The target is a lipoprotein from a Flavobacteriales bacterium; the chain shown may be only one domain of it.

Target sequence: MKLLKTLCMLVILLTACNNIGTKKLTPYDAAQQACECMKLSKDSSEDGVQSFKDCNTKTTDMISEYKDDPEWMGKWREELMKILKDCMSE

Starting binder, a 90-residue minibinder: DEEEEEIDEEFKKAEEDFEYLKNLFDTNKDGKFTPREVKKLKEMKKLVEKFLEKLQKRKKDDEKTKKRIRLIFKAYSLVDTLLFMHDINQ

In silico complex, binder last:
């Protein structure tokens, strides 16, 4: 009983963290987000350009809280540079 | 047609700039750029943005123009992303 209730509380905490703030953004996720923004360039309309700019603003806000973490920033630059060619291919 | 020739020449210069950008990120693995490279990126962003607007204003629906818009938009998205990456470091 007590172990099961403890597991339920742990699961609820994990779910709440995931739902409320998967705010622990990994460098991989940041690079993926930037890549998804660049893929909006497939839409050659003026609305596409604005969508790209809005997407980039969101990405900037997500990354800005890590700007004083040199290891995190270095990793996200490395991850983005790895995928950047593919982000522009399509 | 004088306008089409101007666009062909402007596009050829934009393609050369895009090749420069590809070489830049192929050799730059950490996403850090010198002040000279940053200045070049800022100049390229302005030129690519103006050219993208010029192409979109022509309202041509042919495949050649569509392909050009997509490539120029990709170049814009790349330059904007690289500058964003640099600005976050500062």
């Amino acid at each position: 009983m007590k172990l099961l209730k403890t597991l339920c509380m742990l699961v609820i905490l994990l779910t709440a963290c995931n739902n409320i703030g998967t705010k622990k953004l990994t460098p991989y996720d940041a690079a993926q987000q930037a890549c998804e923004c660049m893929k909006l360039s497939k839409d050659s309309s003026e609305d596409g350009v604005q969508s790209f700019k809005d997407c980039n603003t969101k990405t900037t806000d997500m990354i800005s809280e890590y700007k004083d973490d040199p290891e995190w920033m270095g990793k996200w630059r490395e991850e983005l540079m790895k995928i950047l060619k593919d982000c522009m291919s399509e | 047609d004088e306008e089409e020739e101007e666009i062909d020449e402007e596009f050829k210069k934009a393609e050369e700039d895009f090749e420069y950008l590809k070489n830049l990120f192929d050799t730059n693995k950490d996403g850090k750029f010198t002040p000279r490279e940053v200045k070049k990126l800022k100049e390229m962003k302005k030129l690519v943005e103006k050219f993208l607007e010029k192409l979109q204003k022509r309202k041509k629906d042919d495949e050649k123009t569509k392909k050009r818009i997509r490539l120029i938009f990709k170049a814009y998205s790349l330059v904007d992303t690289l500058l964003f990456m640099h600005d976050i470091n500062q």

Every structure and every outcome described here is computed, and none has been tested at the bench.

## Candidate 1: Q56V

The first substitution is Q56V, on the binder's second helix. In the starting design, which serves as the first running best, Q56 makes only slight contact with target residues S44, S45, E46 and V49, where a loop runs into a helix.

The model's comment on Q56V is that it seems not to matter for binding, and the starting design stays the running best. V56 rests more firmly against S45, E46 and V49. Elsewhere, binder residues K29, E49 and L52 gain contacts with target M81, K53 and V49 respectively. A likely reason for the flat result is that valine suits V49 but offers nothing polar to S45 or E46.

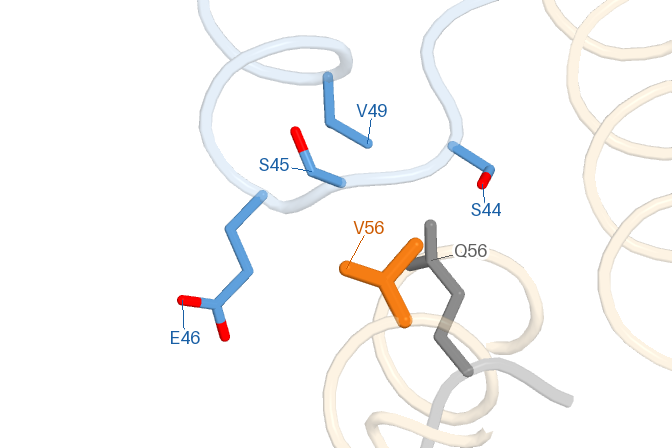
Close-up of Q56V, with the old side chain in gray, the new one in orange and target residues S44, S45, E46 and V49 in blue. Dashes in these pictures mark polar contacts in a single prediction; the text follows the consensus of the predictions, so the two can differ.

## Candidate 2: F73I

The next substitution, F73I, falls on the binder's third helix. F73 sits against S41, G48, V49 and F52 of the target, a largely nonpolar patch formed by helical residues.

On the matter of F73I, predicted binding is essentially unaffected, so F73 is retained. I73 still meets S41, V49 and F52 and loses only the contact with G48. Isoleucine lacks the aromatic ring but is also hydrophobic, which probably explains why the exchange costs so little.

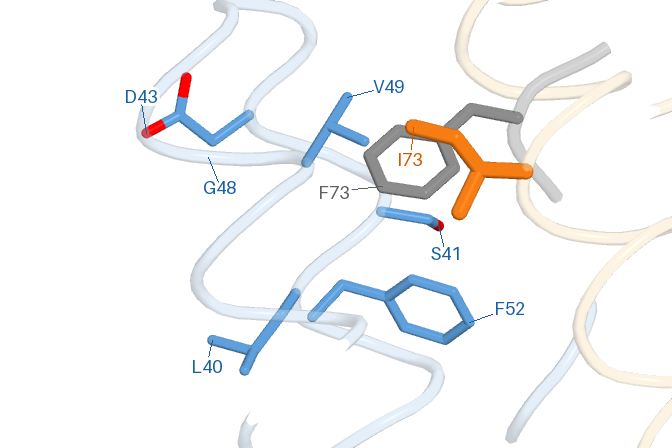
Close-up of F73I, with target residues S41, G48, V49 and F52 among those drawn.

## Candidate 3: K32E, Q56F, L82F, M85L

Four substitutions arrive together: K32E in a loop, Q56F on helix 2, and L82F and M85L on helix 3. In the running best, K32 lies close to target R77, a pairing of like charges. Q56 lightly touches S44, S45, E46 and V49, L82 has no lasting partner on the target, and M85 lies against W76 and R77.

With all four tried at once, binding to the target holds steady, per model, and none is carried forward. E32 now forms a salt bridge with R77, as opposite charges allow. F56 settles against the same four residues that Q56 touched, F82 grazes L84, and L85 keeps both of M85's contacts. The contacts look improved, yet the prediction does not reward them, and they do not show why.

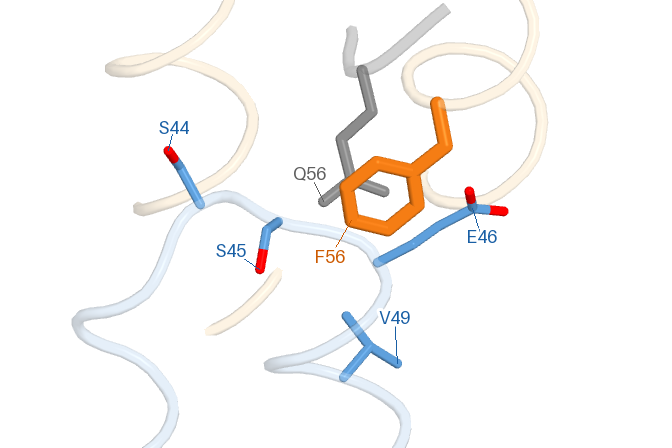
Close-up of Q56F, one of the four substitutions, beside target residues S44, S45, E46 and V49.

## Candidate 4: F73W

Position 73 is changed again, this time by F73W. The running best still has F73 there, in contact with S41, G48, V49 and F52 of the target.

The F73W variant should bind the target less tightly than the running best, according to the prediction, and it is set aside. The model does not place W73 with any confidence, so no contacts can be assigned to it. Tryptophan is aromatic like phenylalanine but larger, and its bulk may be hard to accommodate at a site where phenylalanine and isoleucine both fit.

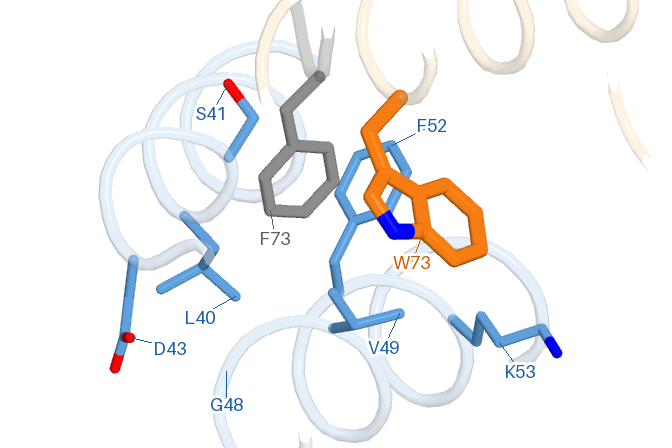
Close-up of F73W, with target residues S41, G48, V49 and F52 among those drawn.

## Candidate 5: L78V

L78V shortens a side chain on helix 3. L78 touches M38, L84 and M88 of the target, all hydrophobic.

Applied to the running best, L78V favors binding in the model, and it is carried forward. V78 keeps M38 and M88 but gives up L84. Around it, binder F25 gains K85, L82 gains L84 and I88 gains W76, while K74 loses its hydrogen bond to the backbone of M88. Valine is smaller than leucine and still hydrophobic, so it may leave neighboring side chains more room to meet the target.

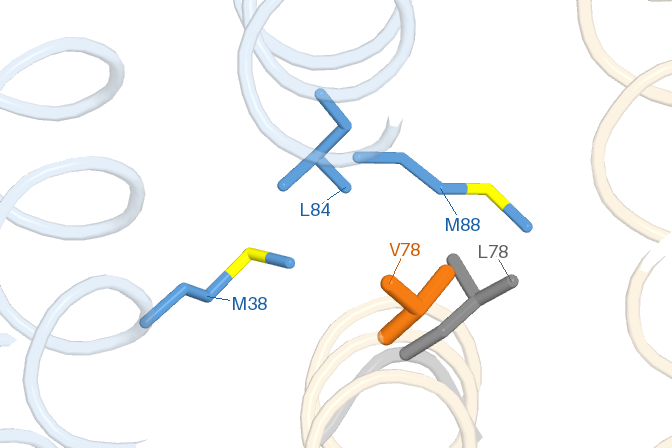
Close-up of L78V beside target residues M38, L84 and M88.

## Candidate 6: N28I

N28I swaps a polar loop residue for a hydrophobic one. In the running best, now carrying L78V, N28 only grazes M81 of the target.

The model's comment on N28I is that it seems not to matter for binding, and N28 stays. I28 also does no more than graze M81. With so little contact before or after, the change in polarity probably has little to act on.

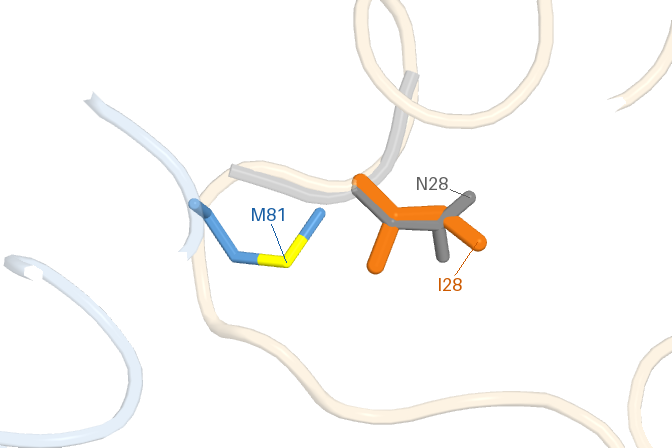
Close-up of N28I beside target residue M81.

## Candidate 7: F25L

F25L replaces an aromatic residue on helix 1 with an aliphatic one. F25 lies against M81, L84, K85 and M88, near the end of the target chain.

On the matter of F25L, predicted binding improves, and leucine joins the running best. L25 keeps M81, L84 and K85 and lets go of M88. Next to it, binder D26 now contacts K85 and N28 contacts M81. The likely reason is that leucine remains hydrophobic enough for M81 and L84 while its smaller size helps the neighboring residues approach.

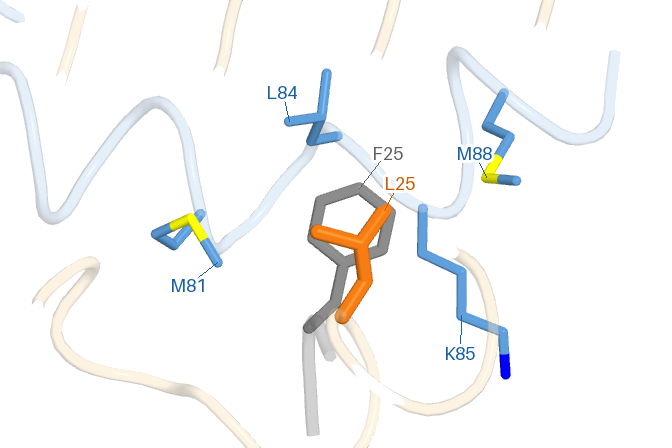
Close-up of F25L beside target residues M81, L84, K85 and M88.

## Candidate 8: K22M

K22M removes a positive charge from helix 1. K22 touches M88 of the target in the running best, which now holds V78 and L25.

Tried on its own, K22M makes binding to the target drop sharply, per model, and K22 is kept. M22 still touches M88, binder F33 gains M81, and K74 gains a hydrogen bond to the backbone of M88. Against that, L21 loses M88, and L25 loses both M81 and L84. The loss of L25's hydrophobic partners is the likeliest cause, since the contact at position 22 itself survives.

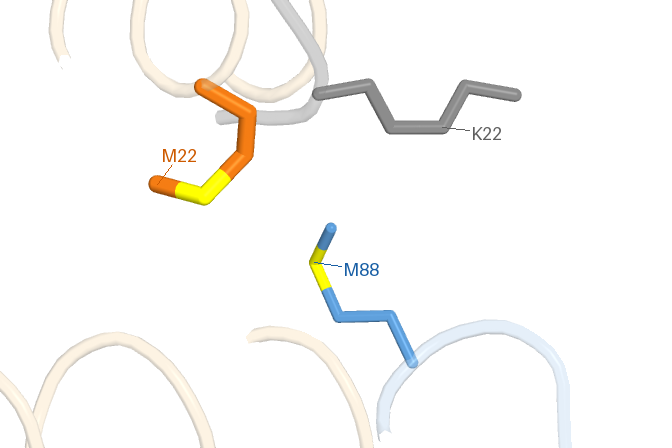
Close-up of K22M beside target residue M88.

## Candidate 9: F18Y, L25G, D26W, D80N

This candidate combines F18Y, L25G and D26W on helix 1 with D80N on helix 3. F18 touches M88, and L25 touches M81, L84 and K85. D26 contacts K85 and forms a salt bridge with it, and D80 hydrogen-bonds to N56 of the target.

The four-substitution variant should bind the target much less tightly than the running best, the model indicates, and nothing is carried forward. Y18 keeps M88 and adds a hydrogen bond to its backbone. G25 merely brushes M81, W26 contacts K85 without the salt bridge, and N80 has no steady partner. Glycine has no side chain to cover M81 and L84, so L25G is a plausible contributor, but the blame cannot be divided among the four.

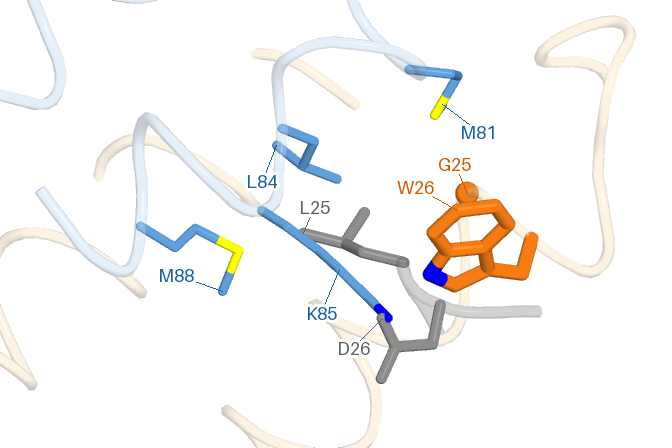
Close-up of L25G and D26W beside target residues M81, L84, K85 and M88.

## Candidate 10: D26E, D61N, S77T, M85Q

The substitutions here are D26E on helix 1, D61N in a loop, and S77T and M85Q on helix 3. D26 pairs with K85 through contact and a salt bridge, D61 has no steady partner, S77 touches F52, and M85 touches W76, R77 and M81.

Applied together to the running best, the four favor binding in the prediction, and all are carried forward. The binder also shifts on the target. E26 now only grazes M81, N61 comes near S44, and T77 exchanges F52 for M38. Q85 keeps W76 and R77 and hydrogen-bonds to R77, while L25 also contacts R77 and hydrogen-bonds to it through its backbone. K22 moves from M88 to L84. Glutamine's polarity suits an arginine neighbor, which may help, but no single substitution can be credited.

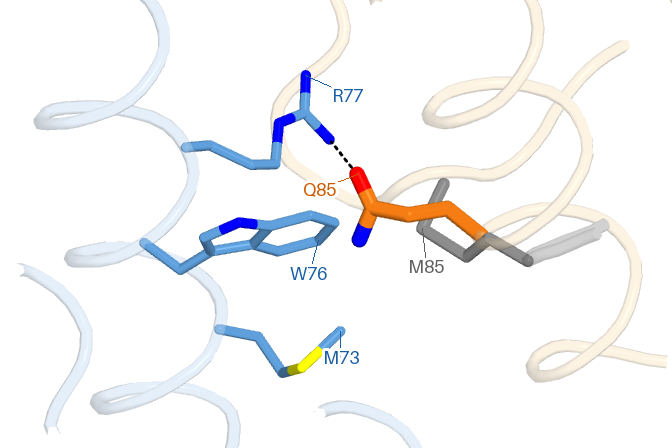
Close-up of M85Q beside target residues M73, W76 and R77, with the old binder laid onto the new pose.

## Candidate 11: D30E, R70S, F73Q, T81L

D30E lies in a loop; R70S, F73Q and T81L lie on helix 3. In the shifted running best, D30 grazes R77, R70 touches M88, F73 touches M38, S41 and F52, and T81 touches W76 and L80.

The model's comment on this set is that it seems to hurt binding, and the running best is unchanged. The pose shifts again. E30 grazes R77 and M81, S70 hydrogen-bonds to S41 and to its backbone, and L81 leaves W76 and L80 for A34. Q73 keeps S41 and F52 but loses M38. Polar glutamine is probably a poor match for M38 and F52, though the four changes cannot be separated.

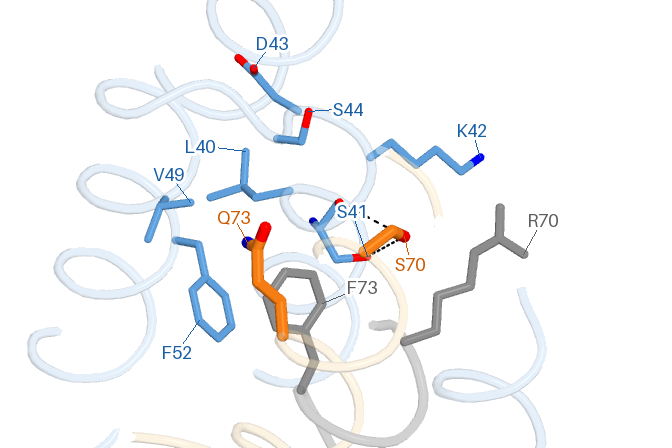
Close-up of F73Q and R70S, with target residues S41, S44, V49 and F52 among those drawn.

## Candidate 12: D30L, F73Y, Y76F, T81I

D30L changes the loop, while F73Y, Y76F and T81I change helix 3. D30 grazes R77, F73 meets M38, S41 and F52, Y76 meets F52, K53 and N56, and T81 meets W76 and L80.

On the matter of these four together, predicted binding suffers, and none is kept. L30 has no steady partner. Y73 and I81 hold the same contacts as the residues they replace, whereas F76 loses N56, and binder T77 loses M38. Without tyrosine's hydroxyl, F76 has nothing polar to offer N56, which may contribute, but the share of each substitution is unknown.

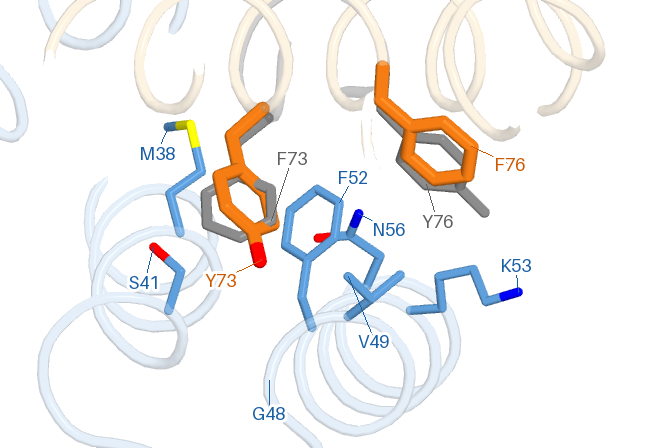
Close-up of F73Y and Y76F, with target residues M38, S41, F52, K53 and N56 among those drawn.

## Candidate 13: N61P

N61P returns to a loop position altered earlier. N61 makes a slight contact with S44 of the target.

Tried alone, N61P makes binding to the target drop, per model, and N61 remains. P61 has no steady contact. E26 gains M81 and E49 gains K53, but K22 loses L84 and T77 loses M38. The lost contact at position 61 was small, so the losses at K22 and T77 may matter more; the contacts do not settle the question.

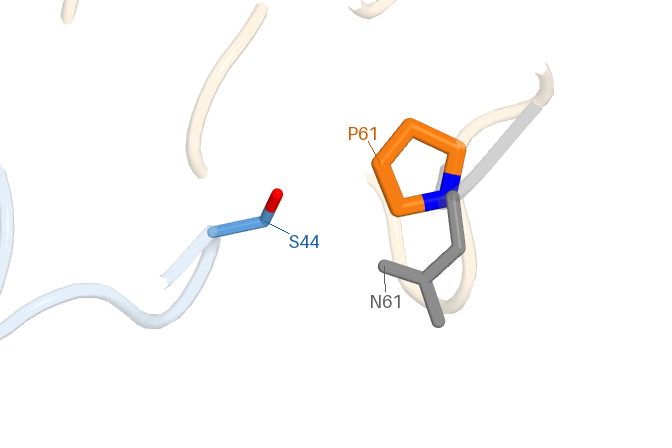
Close-up of N61P beside target residue S44.

## Candidate 14: F84W

F84W enlarges an aromatic residue on helix 3. F84 lies among T60, I63, S64 and W76, all on target helices.

The F84W variant should bind the target less tightly than the running best, by the model's estimate, so F84 stays. W84 keeps all four partners and adds M73. The contacts therefore do not explain the decline; the larger side chain may be crowded in this site.

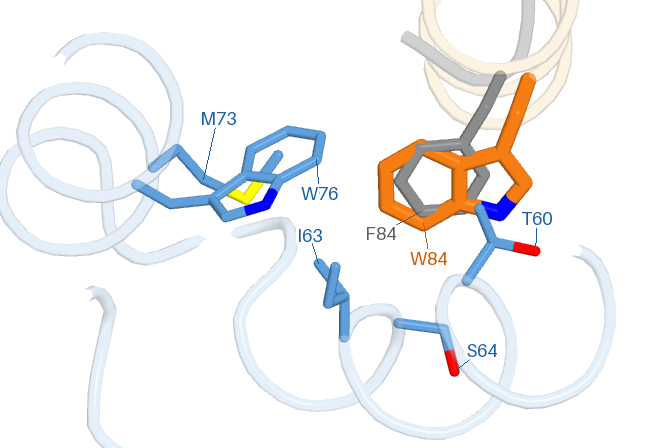
Close-up of F84W beside target residues T60, I63, S64, M73 and W76.

## Candidate 15: K22M, Q56F, R70K, F73V

K22M on helix 1 and Q56F on helix 2 come with R70K and F73V on helix 3. K22 touches L84. Q56 contacts S45, E46 and V49 and hydrogen-bonds to the backbone of S45. R70 touches M88, and F73 touches M38, S41 and F52.

Applied to the running best, this set favors binding in the prediction, and all four are carried forward. M22 reaches M81 as well as L84, and F56 rests on S41, S44, G48 and V49. K70 keeps M88 and adds a hydrogen bond to its backbone, V73 keeps M38 and F52, and T77 moves from M38 to L84. Methionine's hydrophobic side chain suits M81 and L84, a possible part of the gain. K22M fared badly alone, but in an earlier pose, and here its effect cannot be isolated.

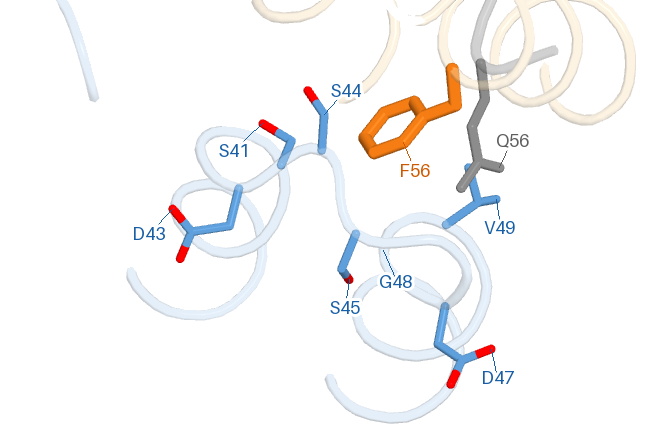
Close-up of Q56F, one of the four substitutions, with target residues S41, S44, S45, G48 and V49 among those drawn.

## Candidate 16: V73A

V73A trims the residue just introduced on helix 3. V73 touches M38 and F52 of the target.

The model's comment on V73A is that it seems to hurt binding, and V73 is retained. A73 keeps F52 but loses M38. Binder I69 gains S41, while K74 loses a hydrogen bond to the backbone of C87. Alanine is probably too small to cover both hydrophobic partners.

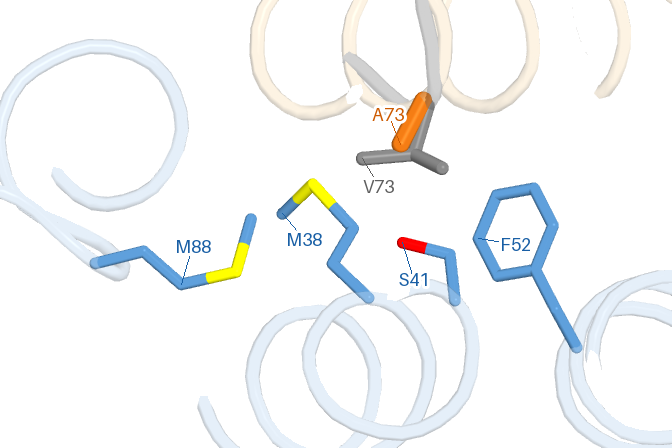
Close-up of V73A, with target residues M38, S41, F52 and M88 drawn.

## Candidate 17: F56L

F56L tests an aliphatic side chain on helix 2. F56 lies against S41, S44, G48 and V49.

On the matter of F56L, predicted binding is about the same, and F56 stays in the running best. L56 keeps S44 and V49 but loses S41 and G48; binder Y76 also loses N56, and T77 loses L84. Leucine is still hydrophobic beside V49, which may be enough to offset the narrower contact.

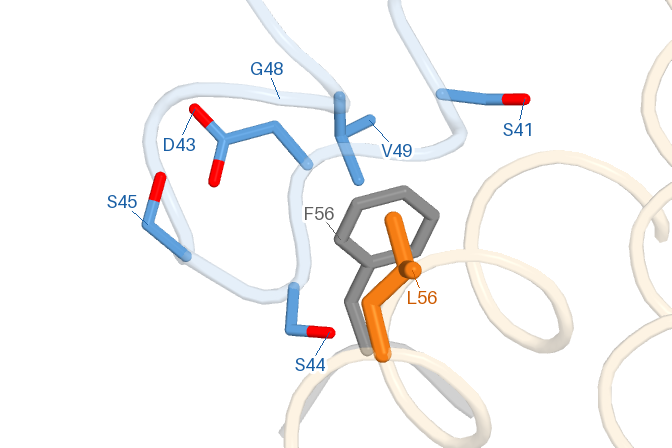
Close-up of F56L, with target residues S41, S44, G48 and V49 among those drawn.

## The final design

The overall best is the design from candidate 15. It differs from the start by K22M, F25L, D26E, Q56F, D61N, R70K, F73V, S77T, L78V and M85Q, and it is predicted to bind far better than the starting design, with an interface the model places confidently.

Final binder sequence: DEEEEEIDEEFKKAEEDFEYLMNLLETNKDGKFTPREVKKLKEMKKLVEKFLEKLFKRKKNDEKTKKRIKLIVKAYTVVDTLLFQHDINQ

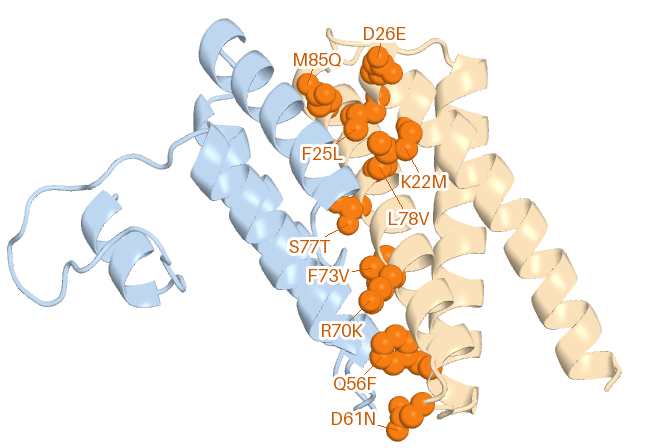
The whole final complex, with the target in pale blue, the binder in pale orange and the side chains that differ from the start as orange spheres.

## What this target wants from a binder

The predictions favor a mostly hydrophobic binder face, with polar groups where the target offers partners for them. Helix 3 carries much of it. Position 73 wants a hydrophobic side chain of moderate size against M38 and F52: isoleucine matches phenylalanine, valine belongs to the best design, and alanine and tryptophan both do worse. Position 78 prefers valine to leucine. At position 84, phenylalanine among T60, I63, S64 and W76 is better left alone than enlarged to tryptophan.

On helix 1, position 25 favors leucine over phenylalanine near M81 and L84, and glycine there is best avoided, although it was tried only in company. Position 22 depends on its surroundings: methionine is harmful alone in one pose and present in a successful set in another. Position 56, on helix 2, is forgiving. Valine and leucine cause little change, and phenylalanine appears in both a neutral set and a favorable one.

Polar contacts at the edges also deserve attention. Glutamine at 85 can hydrogen-bond to R77, and lysine at 70 to the backbone of M88, but both came in with other substitutions, so their separate value is unproven. Tyrosine at 76, beside F52, K53 and N56, is a reasonable residue to keep, with the same reservation about its replacement. In the loop, proline at 61 is disfavored. More contacts do not guarantee a better prediction, as E32 and W84 both show, so a substitution is best judged by its effect on the whole interface.